Shaping a nanobody against the molybdopterin synthase sulfur carrier subunit

The starting design is a 118-residue nanobody with no reliably predicted way of sitting on its target, the molybdopterin synthase sulfur carrier subunit from Alphaproteobacteria. All structures and shifts in binding described here are computed, not measured.

Target sequence: MPETTRTLHILYFAWLRERVGRSEEELDVPDRVRTVADLIEHLASRDVAHETAFQNRRTVRCAVNQEFAHPLTELQTGDEVAFFPPVTGG

Starting nanobody: QVQLVESGGGLVQAGGSLRLSCAASGSTDSIDDVGWYRQAPGKERELVAAINLESGETYYADSVKGRFTISRDNAKNTVYLQMNSLKPEDTAVYYCAALDYDVWVIYWGQGTQVTVSS

A model of the two together, with the target as the first chain:
């Protein structure tokens, strides 16, 4: 039983939601998943739907606890992580 | 296959300045973003500043905005953090990190101590 995992609440918006096939999920991630970038890689490796959704990782935007986050932003257990399309492309 | 070496840390009086350097070596062609983190005793590590090496877009934490400036010298594969108007609460170990967009991996430096005395 890993006491070193982070429990995250993940939200998917717009085409990310459509490609993943769900609007949200709760996920326990291992301690090595520390940043938003780590999370994207972890999610992309789970299945084809996530891989497809995160195929162009550089274009995916993220918010942590409703604040715009950088790919290098670190995550804490209990964080809400939202993924959405680029704001400047909209 | 990327190594990051931080330098420039040390002791400084409140109100003073320091410039941190993060020199990258190895297979750096696909490094996309570089950032500086800090961790103070009893606090969670936080992202302080970051720069995208292609666009030049920068990020600053609210606590350092207006006082810290991140910049780069592509010829030297080096990213700098200019820290001005330092306060005792800026005391922390500062870490450089680099995101490689081809393999989507973050490389970390060993950290450099910054201590701001009152």
């Amino acid at each position: 039983m890993p006491e070193t995992t982070r429990t995250l609440h993940i939200l998917y918006f717009a085409w990310l939601r459509e490609r993943v096939g769900r609007s949200e999920e709760e996920l326990d991630v291992p301690d090595r998943v520390r940043t938003v970038a780590d999370l994207i890689e972890h999610l992309a490796s789970r299945d084809v739907a996530h891989e497809t959704a995160f195929q162009n990782r550089r274009t995916v935007r993220c918010a942590v606890n409703q604040e715009f986050a950088h790919p290098l932003t670190e995550l804490q257990t209990g964080d809400e992580v939202a993924f959405f399309p680029p704001v400047t492309g909209g | 296959q990327v190594q990051l070496v931080e330098s420039g840390g040390g002791l400084v009086q409140a109100g003073g300045s320091l410039r941190l350097s993060c020199a990258a070596s190895g297979s750096t062609d696909s490094i996309d973003d570089v950032g500086w983190y800090r961790q103070a005793p009893g606090k969670e590590r936080e992202l302080v500043a970051a720069i995208n090496l292609e666009s030049g877009e920068t990020y600053y934490a609210d606590s350092v905005k207006g006082r810290f400036t991140i910049s780069r010298d592509n010829a030297k594969n080096t990213v700098y953090l200019q820290m001005n108007s330092l306060k005792p609460e800026d005391t922390a170990v500062y870490y450089c990190a680099a995101l490689d967009y081809d393999v989507w991996v973050i490389y970390w430096g060993q950290g450099t101590q910054v201590t701001v005395s009152s």

Residues are numbered sequentially along each chain, not by an antibody scheme. Every change is in the binder, and each mutant is built on and compared with the template, meaning the best design so far.

1. Problem: Would you expect p.Val34Met to help this binder engage the target? Val34 lies in CDR1, the first of the three binding loops, and has no assignable contacts. Solution: No, it should hinder engagement. The mutant also lacks a dependable pose, so contacts cannot explain the decline. The starting design remains the template.

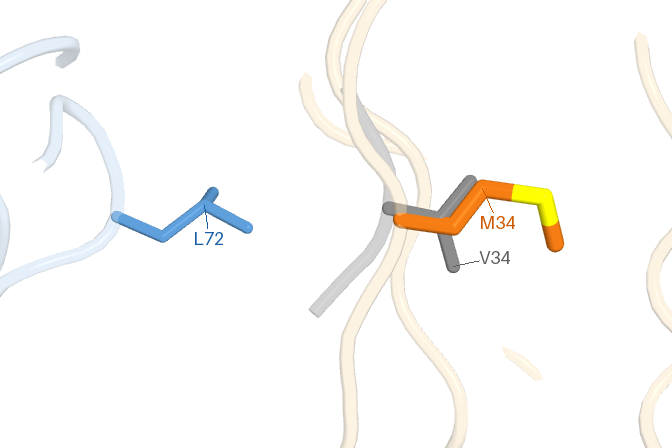
The p.Val34Met site near target Leu72, with the old side chain gray, the new one orange and the target's residues blue. Dashes in these pictures mark polar contacts in a single prediction; some don't hold up in repeat predictions, and the text doesn't count them.

2. Problem: What does p.Asp33Ser/p.Val105Arg do to the binder's affinity for the target? It removes a negative charge from CDR1 and adds a positive one to CDR3, at positions with no known partners. Solution: It raises predicted affinity, and this mutant becomes the template. A pose emerges in which Ser33 hydrogen-bonds to target His70, while Arg105 finds no lasting partner. The small hydroxyl side chain may suit the histidine, but neither change can be credited alone.

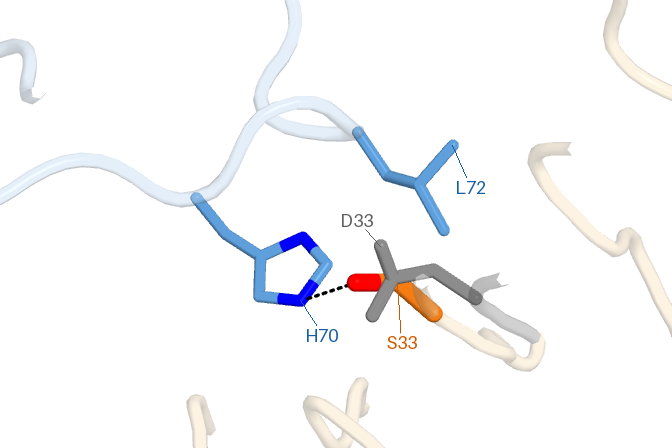
The p.Asp33Ser site with target His70 and Leu72.

3. Problem: What happens to binding of the target when the binder carries p.Glu54Asp? Glu54, in CDR2, forms a salt bridge with target Arg58. Solution: Predicted binding stays about level, and the template is kept. Asp54 preserves the bridge, and binder Tyr37 gains contact with target Leu72. The shorter acid apparently reaches the arginine well enough.

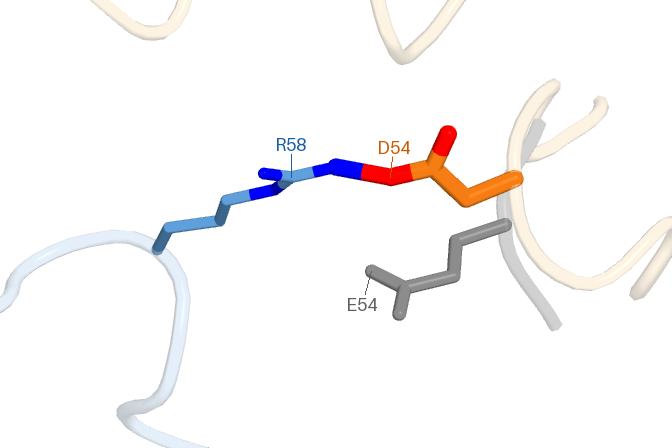
The p.Glu54Asp site with target Arg58.

4. Problem: Is p.Val34Met/p.Ile106Val harmful or helpful to the complex? Val34 grazes target Leu72, while Ile106 in CDR3 rests against target Thr35 and Leu72. Solution: It is predicted to be very harmful and is dropped. The binder can no longer be placed reliably. Extra bulk at 34, reduced packing at 106, or both could be responsible.

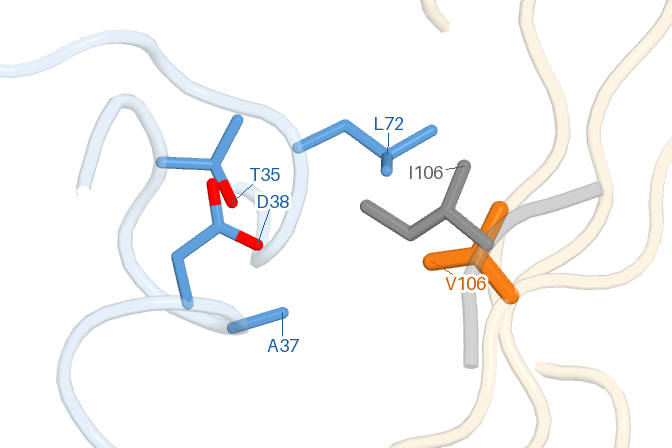
The p.Ile106Val site with target Thr35, Ala37, Asp38 and Leu72.

5. Problem: Should you expect p.Tyr59His/p.Tyr101His to boost binding? Tyr59 in CDR2 brushes target His70, and Tyr101 in CDR3 lies against target Arg58. Solution: No, expect about the same binding, so the template stands. His59 lightly touches target Phe68, His70 and Thr73, and His101 still meets the arginine. The smaller rings seem able to do similar work, though opposing effects could be cancelling.

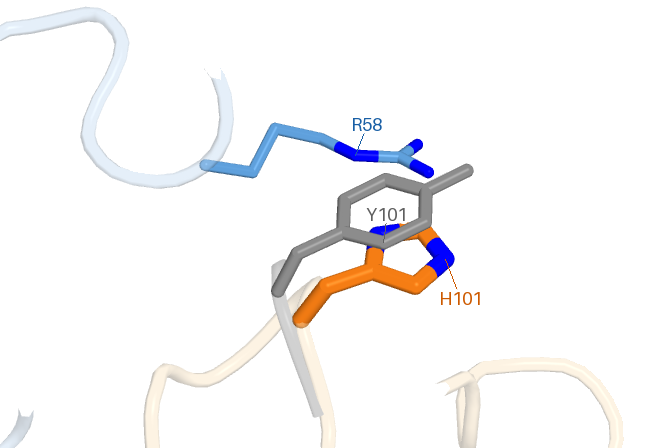
The p.Tyr101His site with target Arg58.

6. Problem: What is p.Ile106Val alone likely to do to binding? It trims one carbon from the side chain resting on target Thr35 and Leu72. Solution: It is predicted to diminish binding sharply, so Ile106 stays. No dependable pose remains, and this change is thus enough to cause a loss like that of mutant 4. Both residues are branched and hydrophobic, which suggests that isoleucine's extra reach matters.

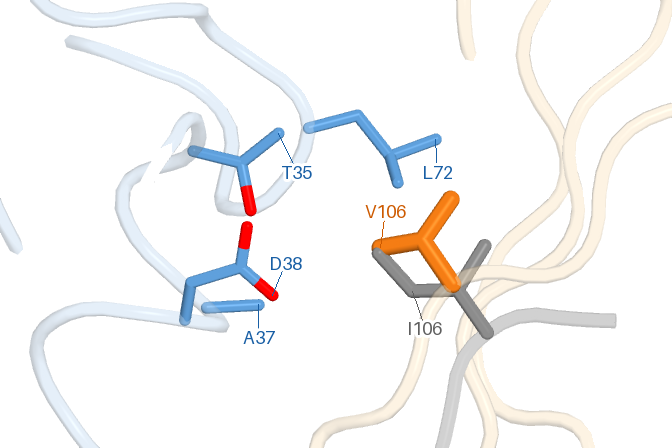
Binder p.Ile106Val beside target Thr35, Ala37, Asp38 and Leu72.

7. Problem: Would you expect p.Gly35Tyr/p.Trp104Glu to help the binder engage? Gly35 in CDR1 just reaches target Leu72. Trp104 in CDR3 hydrogen-bonds to the backbone of target Ala37 and nestles against the target's helical residues Ala37, Ile40, Glu41 and Arg57. Solution: No, it should greatly hinder engagement, and neither change is kept. The pose becomes uncertain. Glutamate may forfeit the ring's broad packing and repel target Glu41, while tyrosine may not fit in glycine's space. Their effects cannot be separated here.

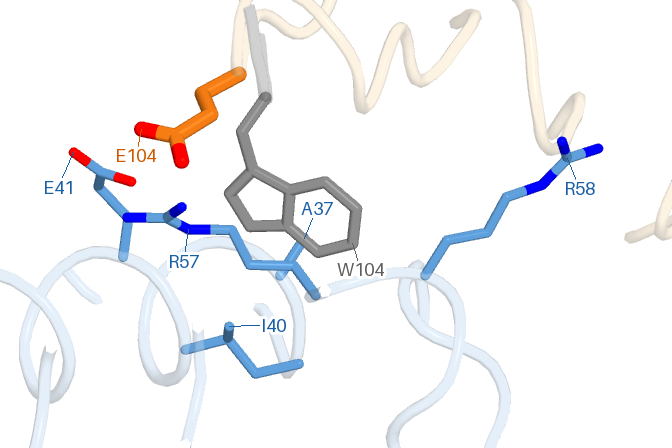
The p.Trp104Glu site, laid onto the template's pose, with target Ala37, Ile40, Glu41, Arg57 and Arg58.

8. Problem: What does p.Tyr59Gln do to affinity? It puts a flexible amide in place of a ring that only skims target His70. Solution: It raises modelled affinity, giving a new template. Gln59 hydrogen-bonds to target Thr73 and to the backbone of target His70, and binder Trp104 adds contact with target Arg58. In this setting, directed polar bonds may be worth more than a glancing touch.

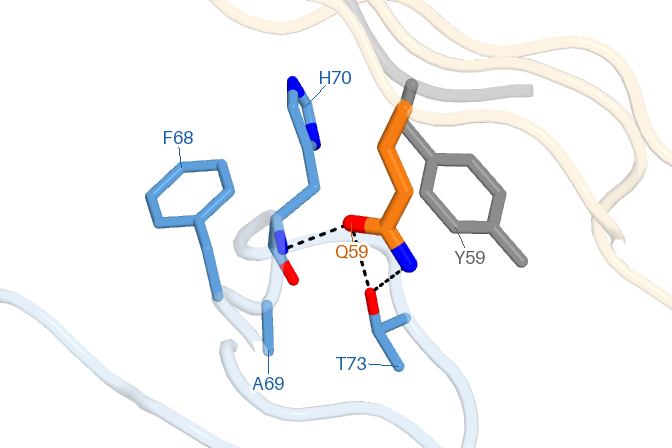
The p.Tyr59Gln site with target Phe68, Ala69, His70 and Thr73.

9. Problem: What happens to binding with p.Asp32Ser/p.Leu99Phe? Asp32 in CDR1 forms a salt bridge with target Arg58, and Leu99 in CDR3 sits against target Ala37 and Pro71. Solution: Binding is expected to deteriorate, and the template is unchanged. Ser32 has no stable partner, while Phe99 keeps leucine's contacts and adds target Leu72. Binder Leu47 loses that same leucine, and binder Gln59 trades its backbone bond at target His70 for another hydrogen bond to that residue. The lost charge pair or crowding by the ring could explain the decline.

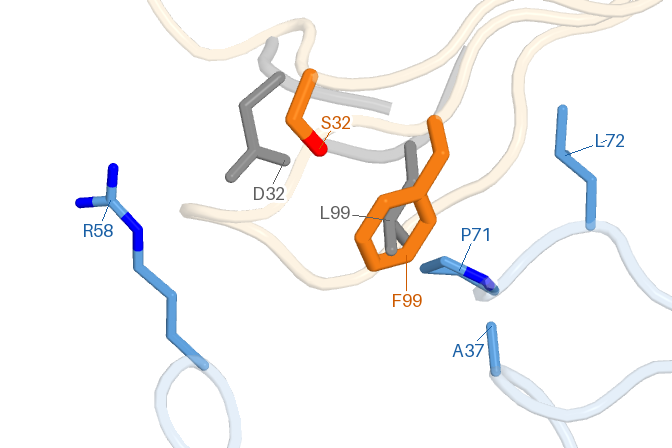
The p.Asp32Ser/p.Leu99Phe sites with target Ala37, Arg58, Pro71 and Leu72.

10. Problem: Is p.Val34Met/p.Ile106Val harmful or helpful now that the template carries Gln59? Val34 lightly touches target His70 and Leu72, and Ile106 still leans on target Thr35 and Leu72. Solution: It is again predicted to be very harmful and is discarded. No trustworthy pose is found, so Gln59 apparently cannot compensate for this pair.

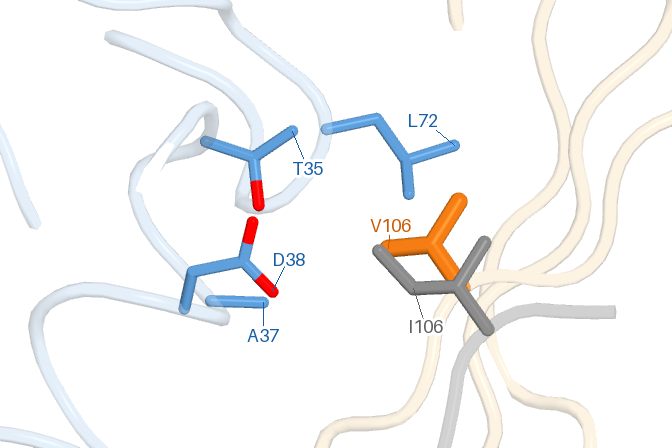
The p.Ile106Val change amid target Thr35, Ala37, Asp38 and Leu72.

11. Problem: Should you expect p.Ile106Val by itself to boost binding on this template, where Ile106 contacts target Thr35 and Leu72? Solution: No, expect a steep decline, so isoleucine is retained. This time a pose survives, with Val106 reaching target Leu72 but not Thr35. Binder Leu47 also loses target Leu72, and binder Gln59 loses its bond to target Thr73. One missing carbon seems to loosen other parts of the interface too.

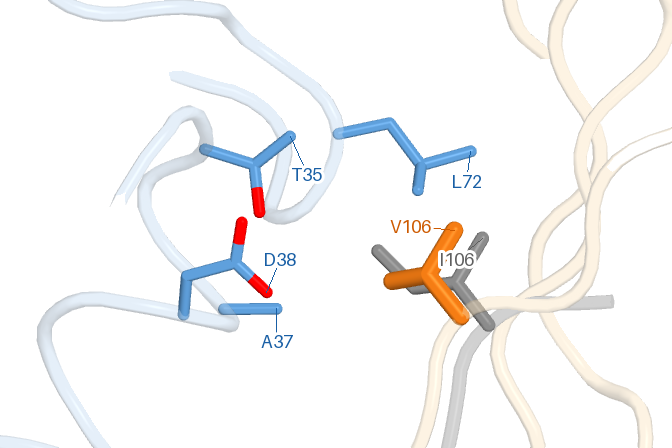
Target Thr35, Ala37, Asp38 and Leu72 around binder p.Ile106Val.

12. Problem: What is p.Leu99Ser likely to do to binding? Leu99 presses against target Ala37 and Pro71. Solution: It is predicted to diminish binding greatly and is not adopted. The binder has no clear placement. Serine is probably too small and polar to cover these two nonpolar side chains.

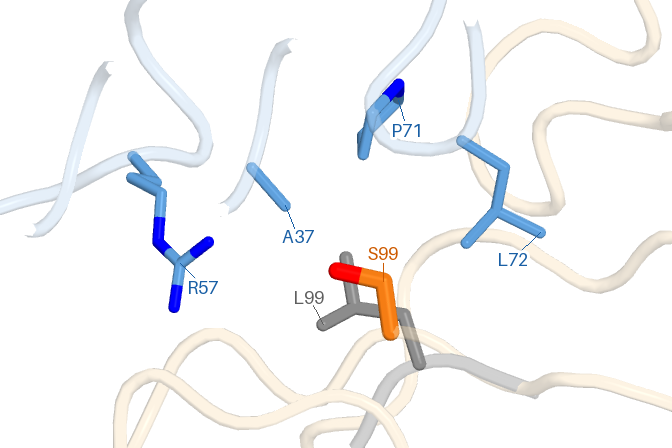
The p.Leu99Ser site with target Ala37, Arg57, Pro71 and Leu72.

13. Problem: Would you expect p.Glu54Asp/p.Val103Pro to help engagement? Glu54 pairs with target Arg58, while Val103 in CDR3 has no consistent target contact. Solution: Yes, it should help, and both changes enter the template. Asp54 keeps the salt bridge, Pro103 has no regular partner, and binder Ser33 regains a hydrogen bond to target His70 that had lapsed. Proline may stiffen the loop in a useful shape, since p.Glu54Asp alone is neutral in mutant 3, but that comparison uses an earlier template.

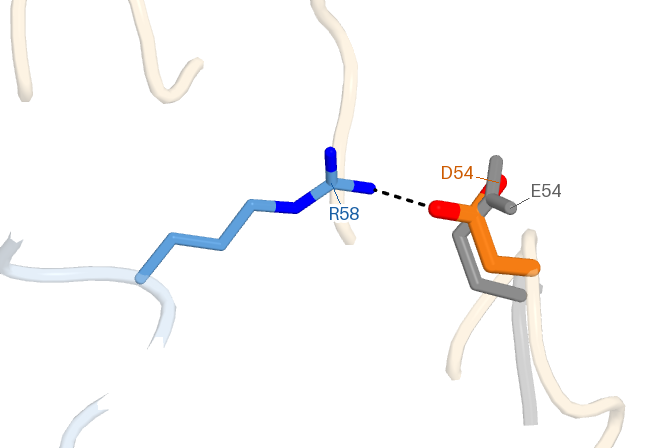
Binder p.Glu54Asp beside target Arg58.

14. Problem: What does p.Trp104Ile do to affinity? Trp104 spans target Ala37, Ile40, Glu41, Arg57 and Arg58, and hydrogen-bonds to the alanine's backbone. Solution: It lowers computed affinity sharply, so Trp104 stays. Ile104 keeps most of those neighbours but loses target Arg58 and the hydrogen bond, while binder Leu99 gains target Leu72. Hydrophobicity alone seems insufficient, probably because the site uses both the breadth of the indole ring and its NH donor.

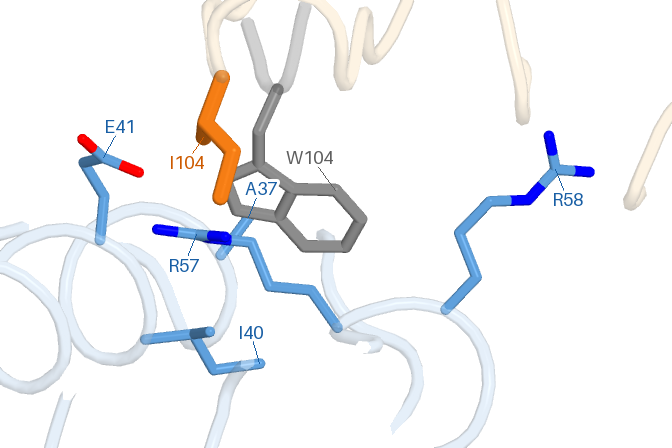
The p.Trp104Ile site with target Ala37, Ile40, Glu41, Arg57 and Arg58.

15. Problem: What happens to binding when the binder carries p.Asp54Trp/p.Gln59Asn? Asp54 forms a salt bridge with target Arg58, and Gln59 now hydrogen-bonds only to the backbone of target His70. Solution: Binding is predicted to stay roughly level, and the template holds. Trp54 lies against the arginine and Asn59 against the histidine. Packing may offset the lost polar bonds, as aromatic rings often pair well with arginine.

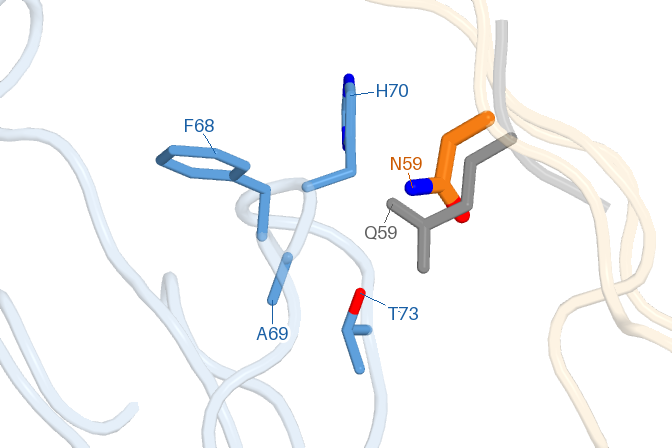
The p.Gln59Asn site with target Phe68, Ala69, His70 and Thr73.

16. Problem: Is p.Gln59Tyr harmful or helpful to the complex? It restores the original ring in place of the amide bonded to the backbone of target His70. Solution: It is predicted to be helpful and is carried forward. Tyr59 only grazes that histidine, which gains a hydrogen bond from binder Asn52 and loses one from binder Ser33. The opposite change is favored in mutant 8, so the preference may depend on the arrival of Asp54 and Pro103, after which glutamine lacks its bond to target Thr73. The contacts do not fully explain the reversal.

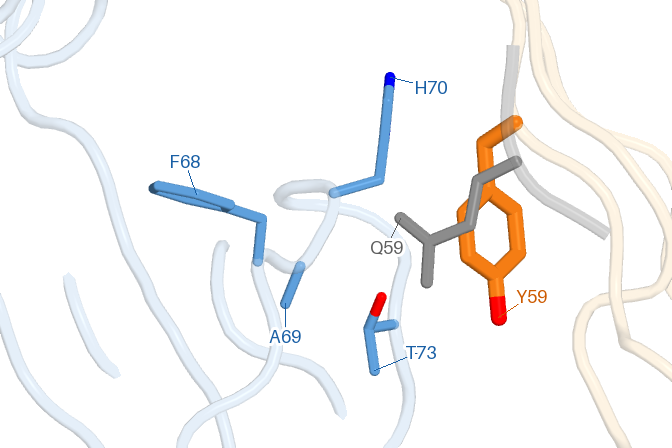
The p.Gln59Tyr site with target Phe68, Ala69, His70 and Thr73.

Mutant 16 is the best design overall. It differs from the start by p.Asp33Ser/p.Glu54Asp/p.Val103Pro/p.Val105Arg and is predicted to bind far better, with a confidently modelled interface.

Final nanobody: QVQLVESGGGLVQAGGSLRLSCAASGSTDSIDSVGWYRQAPGKERELVAAINLDSGETYYADSVKGRFTISRDNAKNTVYLQMNSLKPEDTAVYYCAALDYDPWRIYWGQGTQVTVSS

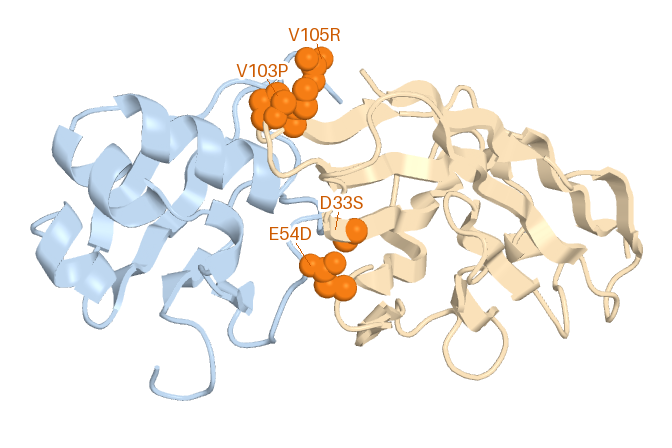
The whole final complex, with the target pale blue, the binder pale orange and side chains that differ from the start as orange spheres.

Against this target, the predictions favor a hydrophobic core supplied by CDR3. Binder Trp104 offers a broad ring to the target's helices and a hydrogen bond to the backbone of target Ala37. Binder Ile106 reaches both Thr35 and Leu72 of the target, and binder Leu99 covers target Ala37 and Pro71.

Around that core, they favor acids and a ring at target Arg58, supplied by binder Asp32, Asp54 and Tyr101, although position 54 appears tolerant. Target His70 suits small or polar neighbours such as binder Ala50 and Asn52, while the choice at binder position 59 seems to depend on context. The binder's framework also takes part: Tyr37 and Leu47 meet target Leu72, with the tyrosine bonding to its backbone, and Arg45 forms a salt bridge with target Glu74 despite lying near the like-charged target Arg34.

The predictions most clearly disfavor shortening binder Ile106, replacing Trp104 or making Leu99 small and polar. They also count against methionine at binder position 34. Adding bulk at 35 and removing the acid at 32 deserve caution, though each is tested only alongside another change.